# Reading a nanobody interface on a DUF982 domain

A phenylalanine on a beta strand is the landmark to find first on this target. It gives the site a flat aromatic patch, and beside it runs a helical surface where small and greasy side chains sit among acidic ones. A binder has to satisfy both characters at once: oil in the middle, negative charge near the edge.

The target is a DUF982 domain-containing protein from an unclassified *Mesorhizobium*. The binder is a nanobody, a single antibody domain that reaches its target mainly through three loops, CDR1, CDR2 and CDR3. Both chains are numbered sequentially from their first residue as shown.

Target sequence: MTRSFPTVTVETVAEVYVLSRGKARFLSIGQAICALRKLMPACKATDHELEEILAAACVIHGVPVAFDAKTADGAWLHS

Starting nanobody: DVQLVESGGGSVQAGGSLRLSCAASGRNFIIYGTAWFRQAPGKEREFVVAIRLSDGSTSYADSVKGRFTISVDNAKDTVYLQMNSLKPEDTAVYYCAAAVRRRGSPPYSLYWGLGTQVTVSS

Predicted structure:
């Protein structure tokens, strides 16, 4: 069945991505953001917003997470 | 908004126990999962344990399995971390985190406490 009616949300894609990592020792936030950008090329969420959504999904699903994302302007890394 | 306040940190000798608390307060929110993270000086923040509140399922970091236990008191909106058989390598600032959805507002947001220091001396 094609599901064209429910809106695919960033949360849904992030949850699927987090679960697809299976038994990895940890989920890299930097790699996950890159993957989400490829899965959702029209997504307008910022890197900070994606990090927050991914980390929340990791908490919900018990996936160890590494906070290793950087921004081009460096603001996230230093604060 | 949601505020998380940790308590129960302190100093203890190796082999000792501590119980951390994380109290959630605010309006118009539902917590879907909570977790404890820790960060030692010069290291990245490390996952310790998470609990999904819908079914109580838990996931522990291997380094704490069998020694740490997460539990929830829904009546007080409080999550606990019982830490037994503490080791010097458990020394860190412990942060509570909660995955929260405000009513009518997707997606989830992650909220953090300010942290509580745990020091384990040999």
């Amino acid at each position: 069945m094609t599901r064209s009616f429910p809106t695919v949300t960033v949360e849904t894609v992030a949850e699927v991505y987090v679960l697809s990592r299976g038994k990895a020792r940890f989920l890299s936030i930097g790699q996950a953001i890159c993957a989400l950008r490829k899965l959702m090329p029209a997504c307008k969420a910022t890197d900070h917003e994606l990090e927050e959504i991914l980390a929340a999904a990791c908490v919900i699903h018990g996936v160890p997470v590494a906070f290793d994302a950087k921004t081009a302007d460096g603001a996230w890394l230093h604060s | 908004d949601v505020q998380l306040v940790e308590s129960g940190g302190g100093s203890v000798q190796a082999g000792g126990s501590l119980r951390l608390s994380c109290a959630a307060s605010g309006r118009n929110f539902i917590i879907y999962g909570t977790a404890w993270f820790r960060q030692a000086p010069g290291k990245e923040r490390e996952f310790v344990v998470a609990i999904r509140l819908s079914d109580g399922s838990t996931s522990y970091a291997d380094s704490v399995k069998g020694r740490f236990t997460i539990s929830v008191d829904n009546a007080k909106d409080t999550v606990y971390l019982q830490m037994n058989s503490l080791k010097p390598e458990d020394t860190a600032v412990y942060y509570c985190a909660a995955a929260v959805r405000r009513r009518g507002s997707p997606p989830y947001s992650l909220y953090w406490g300010l942290g509580t220091q745990v020091t384990v001396s040999s």

The landmark is target Phe67. Near it lie Val65 on a strand and Val59 and Ile60 on a helix, with Ala55, Ala56 and Ile53 further along. The acids are Glu11, Glu49 and Glu52. Every structure here is a model and every verdict on binding is a computed estimate of interface quality; nothing has been tested at the bench.

Each design is compared with the parent, meaning the best design so far. The starting nanobody is the first parent, and the model cannot place it on the target with confidence, so its contacts cannot be read reliably.

## The far end of CDR3

The first design carries p.Leu110His, late in CDR3. Leucine is a purely greasy side chain, but with the parent's placement uncertain, its partners are unknown. The p.Leu110His variant shows reduced predicted binding to the target, and the parent stays. The new pose is no clearer than the old one. A plausible reason is that histidine, being more polar, suits a greasy surface less well.

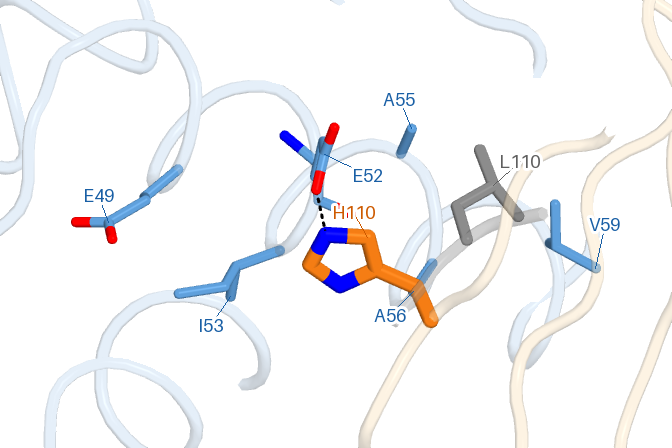
Close-up of p.Leu110His with the old side chain in gray, the new one in orange and target residues Glu49, Glu52, Ile53, Ala55, Ala56 and Val59 in blue. Here and below, any dashes link polar atoms that lie close in one sampled model; only those that persist from model to model count as bonds in the text.

The next design, p.Ser109Gln, changes the neighboring CDR3 residue. Serine is small and polar, and its contacts in the parent are again unresolved. With p.Ser109Gln in place, the binder is predicted to match the parent, which is kept. Gln109 only grazes target Ala56. Glutamine adds length but no charge, and that may be too little to matter here.

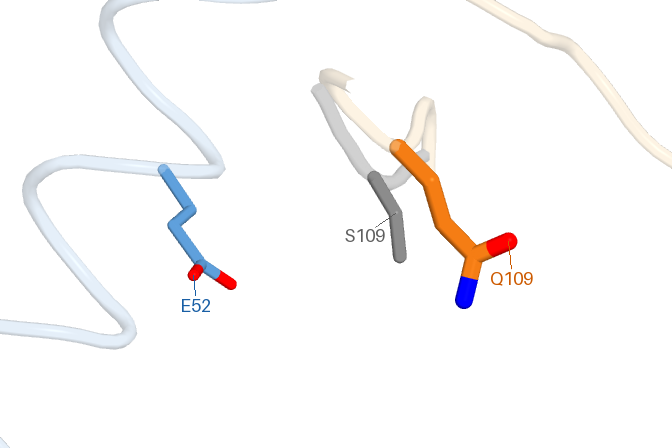
Close-up of p.Ser109Gln, with target residue Glu52 drawn.

Further back in the same loop, p.Arg103Ser trades a long, positively charged side chain for a short neutral one. What Arg103 touches in the parent cannot be said. p.Arg103Ser — predicted call: no difference. The parent is unchanged. Ser103 finds no lasting partner on the target, so this position probably contributes little directly.

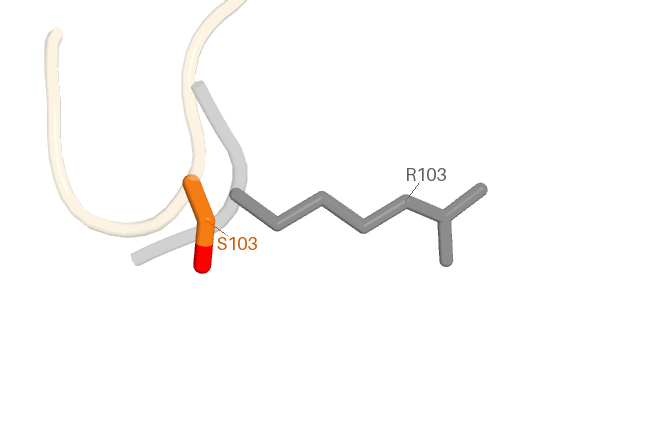
Close-up of p.Arg103Ser, where no target residue is close enough to be drawn.

## CDR2 and CDR1

Attention moves to CDR2 with p.Ser59His. Ser59 is another small polar residue whose role in the parent is unclear. p.Ser59His is predicted to be binding-neutral, and the parent remains in use. His59 rests against target Gly62. The added ring makes a contact, but apparently not one that changes the overall prediction.

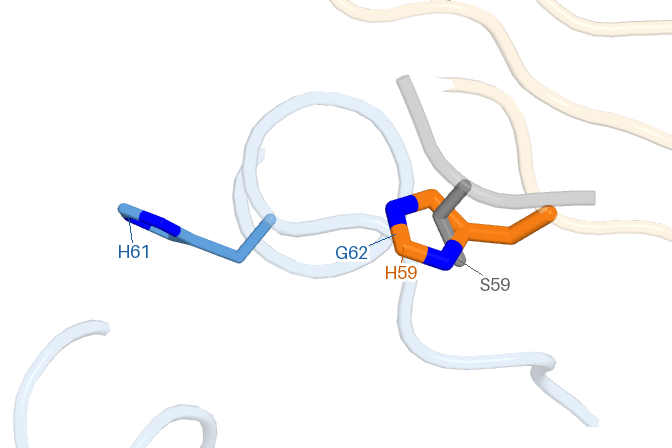
Close-up of p.Ser59His, with target residues His61 and Gly62 drawn.

The same position then receives a greasy, branched side chain, p.Ser59Ile, again starting from a parent without readable contacts. As long as p.Ser59Ile is included, the binder is expected to track the parent closely, so the parent carries on. The model does not settle on a pose for this variant, and no contact explains the result. Taken with histidine, it suggests that position 59 tolerates quite different side chains.

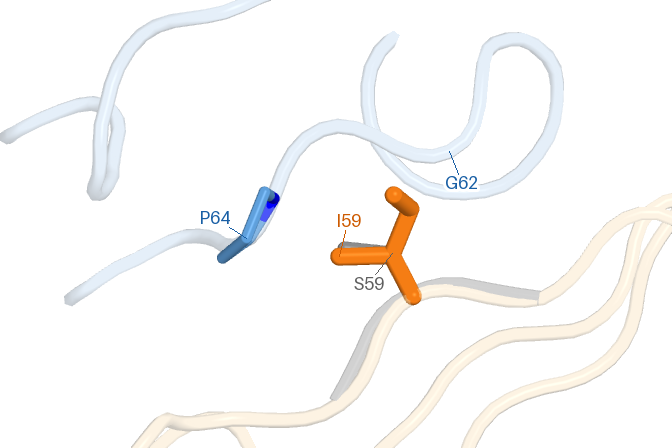
Close-up of p.Ser59Ile, with the old binder laid onto the new pose and target residues Gly62 and Pro64 drawn.

In CDR1, p.Ala35Trp replaces one of the smallest side chains with the largest. Ala35's surroundings in the parent are not confidently known. The p.Ala35Trp variant shows reduced predicted binding to the target, and it is set aside. Its placement is also uncertain. Sheer bulk is the likeliest problem, though no resolved contact proves it.

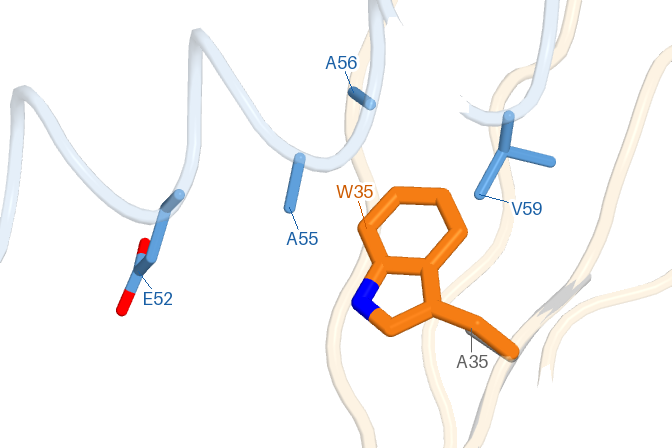
Close-up of p.Ala35Trp, with the old binder laid onto the new pose and target residues Glu52, Ala55, Ala56 and Val59 drawn.

Two residues earlier, p.Gly33Leu puts a side chain where there was none. Gly33 has no dependable contacts to report in the parent. With p.Gly33Leu in place, the binder is predicted to underperform the parent, which stays. This pose cannot be trusted either. Leucine adds bulk and takes away glycine's flexibility, and either could be unwelcome.

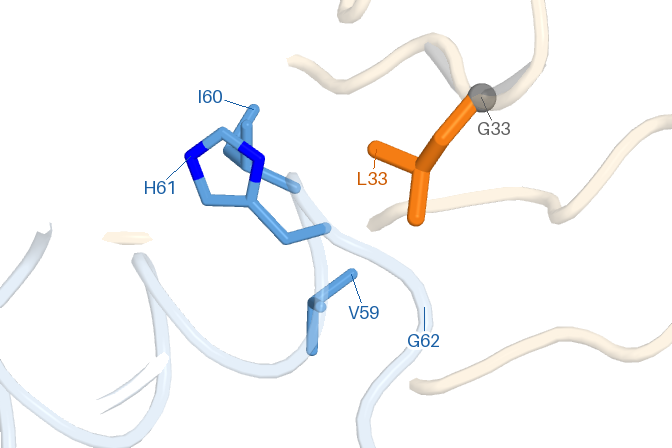
Close-up of p.Gly33Leu, with the old binder laid onto the new pose and target residues Val59, Ile60, His61 and Gly62 drawn.

## The CDR3 core beside the acidic helix

Position 109 returns with a charged residue, p.Ser109Lys. In the parent, Ser109 still has no readable partner. p.Ser109Lys — predicted call: better. This design becomes the new parent, so Lys109 is carried forward. Oddly, Lys109 makes no steady contact of its own in this model. Its positive charge may suit the acidic neighborhood in a general way, which would fit the indifference to uncharged glutamine.

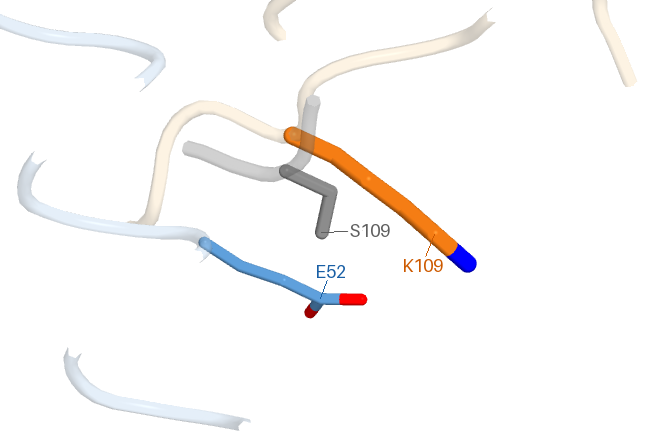
Close-up of p.Ser109Lys, with target residue Glu52 drawn.

Contacts can now be read in the parent. The next design is p.Ala99Trp, at the start of CDR3, where the small methyl group of Ala99 sits against target Ala56, Val59 and Ile60. p.Ala99Trp is predicted to be a large loss for binding, and Ala99 is retained. The variant has no reliable pose, so its new contacts are unknown. Tryptophan is probably too large for the space that alanine fills.

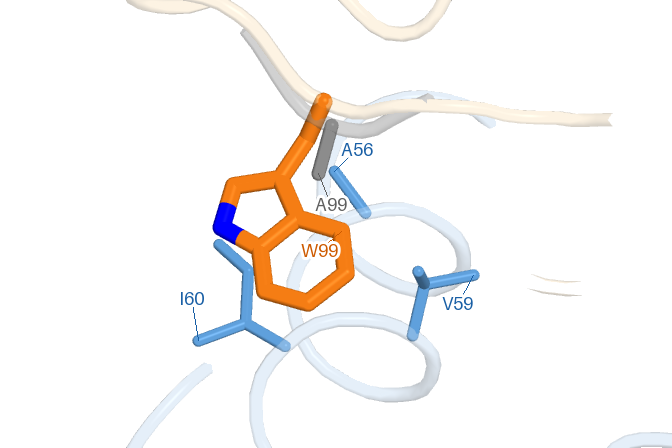
Close-up of p.Ala99Trp, with the variant laid onto the earlier design's pose and target residues Ala56, Val59 and Ile60 drawn.

Leu110 is revisited with p.Leu110Tyr. In this parent Leu110 nestles against target Ala55, Ala56 and Val59, all apolar. As long as p.Leu110Tyr is included, the binder is expected to underperform the parent by a wide margin, so leucine stays. Confidence in the pose disappears as well. Tyrosine is larger than leucine and carries a polar hydroxyl; like histidine before it, it seems a poor substitute for a compact, greasy side chain.

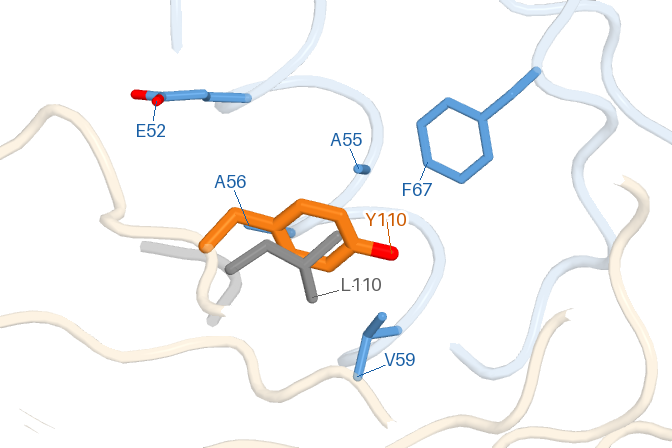
Close-up of p.Leu110Tyr, with target residues Glu52, Ala55, Ala56, Val59 and Phe67 drawn.

## CDR1 and CDR2 around the end of the helix

The next substitution, p.Ala35Gly, trims rather than enlarges. Ala35 packs against target Val59. The p.Ala35Gly variant shows unchanged predicted binding to the target, and the parent keeps its alanine. Gly35 still meets Val59, but only lightly. Losing one methyl group seems affordable here, whereas the tryptophan tried earlier was not.

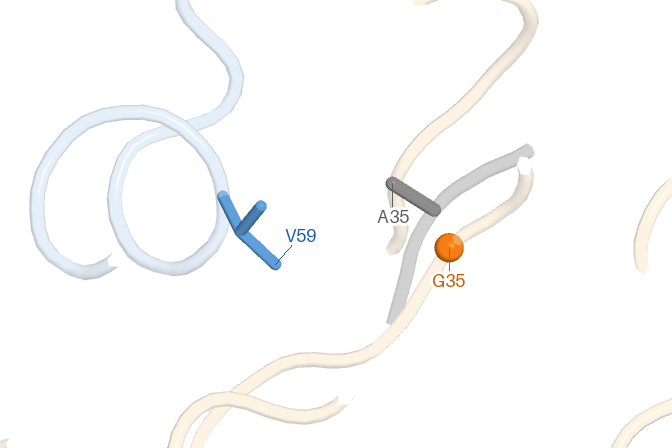
Close-up of p.Ala35Gly, with target residue Val59 drawn.

In CDR2, p.Arg52Asn replaces a long, charged side chain with a short, neutral, polar one. Arg52 makes only glancing contact with target Ile60 and His61. With p.Arg52Asn in place, the binder is predicted to outperform the parent by a large margin. It becomes the new parent, now carrying Asn52 and Lys109. The side chain of Asn52 hydrogen-bonds to the backbone of Ile60, and elsewhere Lys109 gains a salt bridge with Glu52. A compact polar group plausibly suits this spot better than a long charged one.

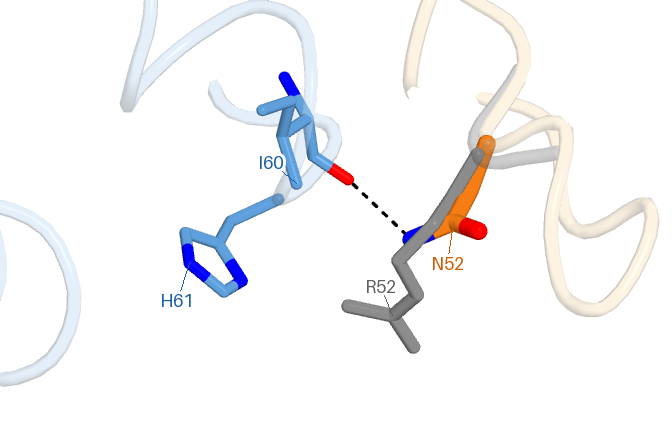
Close-up of p.Arg52Asn, with target residues Ile60 and His61 drawn.

## CDR3 and the glutamate at the edge

Now p.Arg101Asp reverses a charge in CDR3. Arg101 lies loosely near target Glu15 and Ile60. p.Arg101Asp — predicted call: worse. The parent is kept. Asp101 holds no steady contact, and packing is lost elsewhere: Ala99 leaves Val59, and Pro106 leaves Glu11 and Thr12. A negative charge close to the target's acids is a likely source of repulsion.

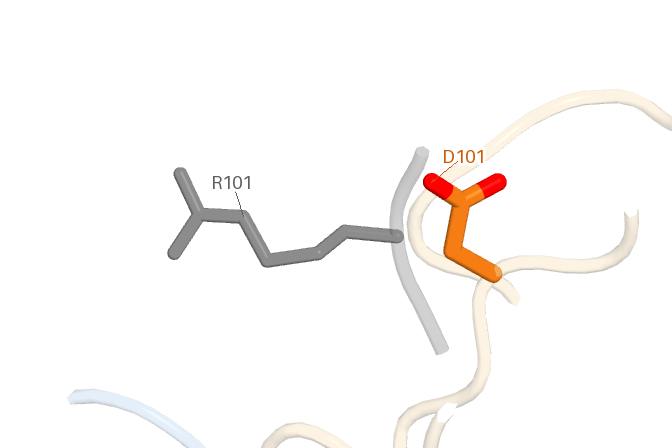
Close-up of p.Arg101Asp, with the old binder laid onto the new pose and no target residue close enough to be drawn.

The following design, p.Tyr108Lys, swaps an aromatic ring for a flexible positive chain. Tyr108 packs against target Glu11. p.Tyr108Lys is predicted to be a gain for binding, and Lys108 joins Asn52 and Lys109 in the new parent. Lys108 forms a salt bridge with Glu11, hydrogen-bonds to it through its own backbone, and also packs on Ile60. Pro107 now reaches Ile53, and Leu110 pairs backbone to backbone with Glu52. There is a cost: Arg45 loses Phe67, Phe47 loses Val65 and Ala99 loses Val59. The charge match with Glu11 probably helps outweigh it.

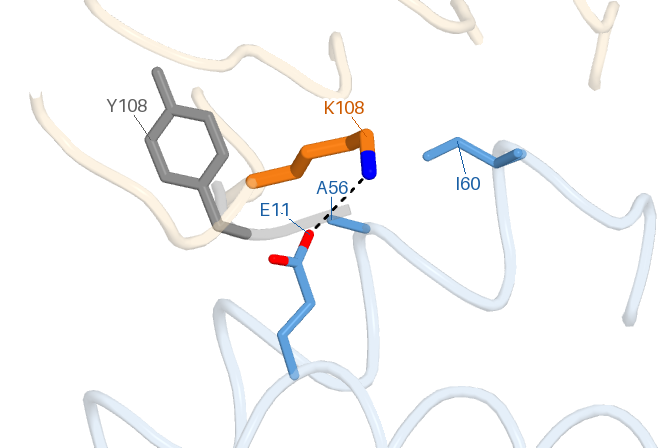
Close-up of p.Tyr108Lys, with target residues Glu11, Ala56 and Ile60 drawn.

## CDR1 and CDR3 together

In CDR1, p.Tyr32Phe removes a single hydroxyl group. Tyr32 packs on target Ile60. As long as p.Tyr32Phe is included, the binder is expected to fall far behind the parent, so tyrosine remains. Phe32 keeps the Ile60 contact, and Phe47 regains Val65. But Lys108 loses its backbone hydrogen bond to Glu11 and its packing on Ile60, and Leu110 loses its backbone pairing with Glu52. The hydroxyl seems to matter, yet no direct contact with the target shows how.

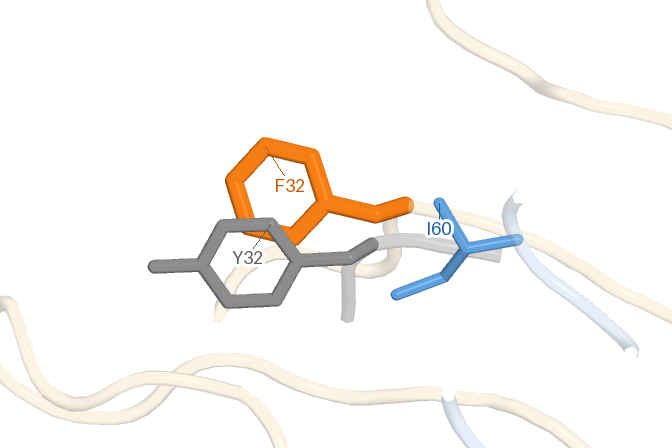
Close-up of p.Tyr32Phe, with target residue Ile60 drawn.

Back in CDR3, p.Lys109Asp flips another charge. Lys109 packs on target Glu52 and Ile53 and makes a salt bridge with Glu52. The p.Lys109Asp variant shows reduced predicted binding to the target, and the parent stands. Asp109 still lies against Glu52, but the salt bridge and the Ile53 contact are gone; Ala99 returning to Val59 does not make up for them. Two acids side by side are the likely trouble.

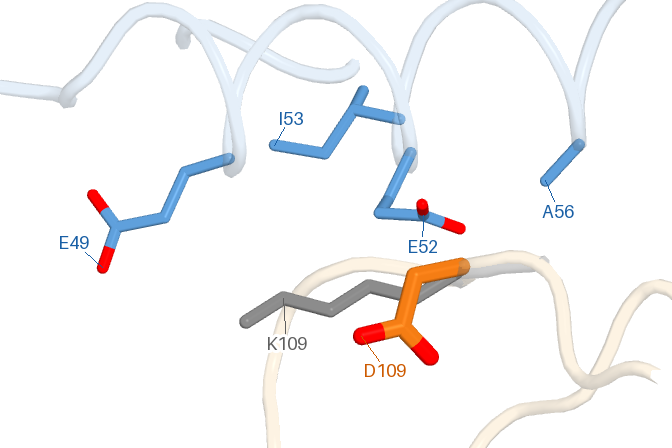
Close-up of p.Lys109Asp, with target residues Glu49, Glu52, Ile53 and Ala56 drawn.

The best design overall is therefore the parent carrying Asn52, Lys108 and Lys109. It is predicted to bind far better than the starting nanobody, and its modelled interface is confident.

Best design: DVQLVESGGGSVQAGGSLRLSCAASGRNFIIYGTAWFRQAPGKEREFVVAINLSDGSTSYADSVKGRFTISVDNAKDTVYLQMNSLKPEDTAVYYCAAAVRRRGSPPKKLYWGLGTQVTVSS

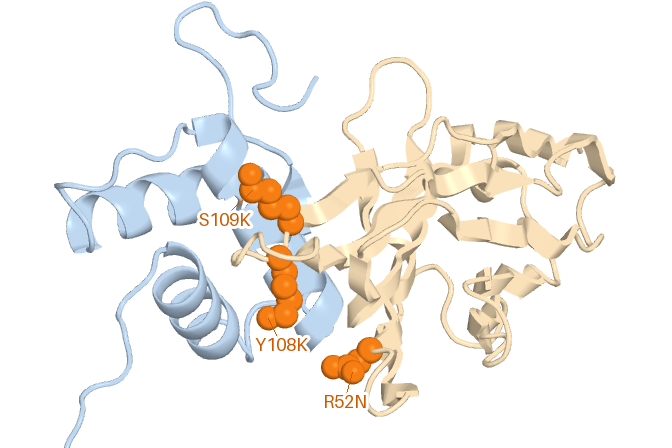
The whole final complex, with the target in pale blue, the binder in pale orange and the side chains that differ from the start as orange spheres.

## What this target wants from a binder

The predictions favor a small, greasy center. Binder Leu110 fits against Ala55, Ala56 and Val59, and both more polar ring-bearing replacements are predicted to do worse. Ala99 and Ala35 should stay small: tryptophan is unfavorable at either, while glycine at 35 is tolerated. Near the landmark, framework residues Phe37 and Trp112 pack on Phe67, though neither has been varied.

Around that center, the predictions favor positive charge facing the acids. Lys108 pairs with Glu11 and Lys109 with Glu52, while aspartate at 101 or 109 is unfavorable. Positive charge is not useful everywhere, however: at 52, short, neutral asparagine is preferred to arginine, and at 103 losing the arginine makes no difference.

Tyr32 is worth keeping, although the reason is unresolved. Position 59 accepts serine, histidine or isoleucine, so it offers freedom rather than leverage. In short, the predictions favor matching the acids with lysines, keeping the middle compact and apolar, and avoiding bulky rings or added negative charge in CDR3.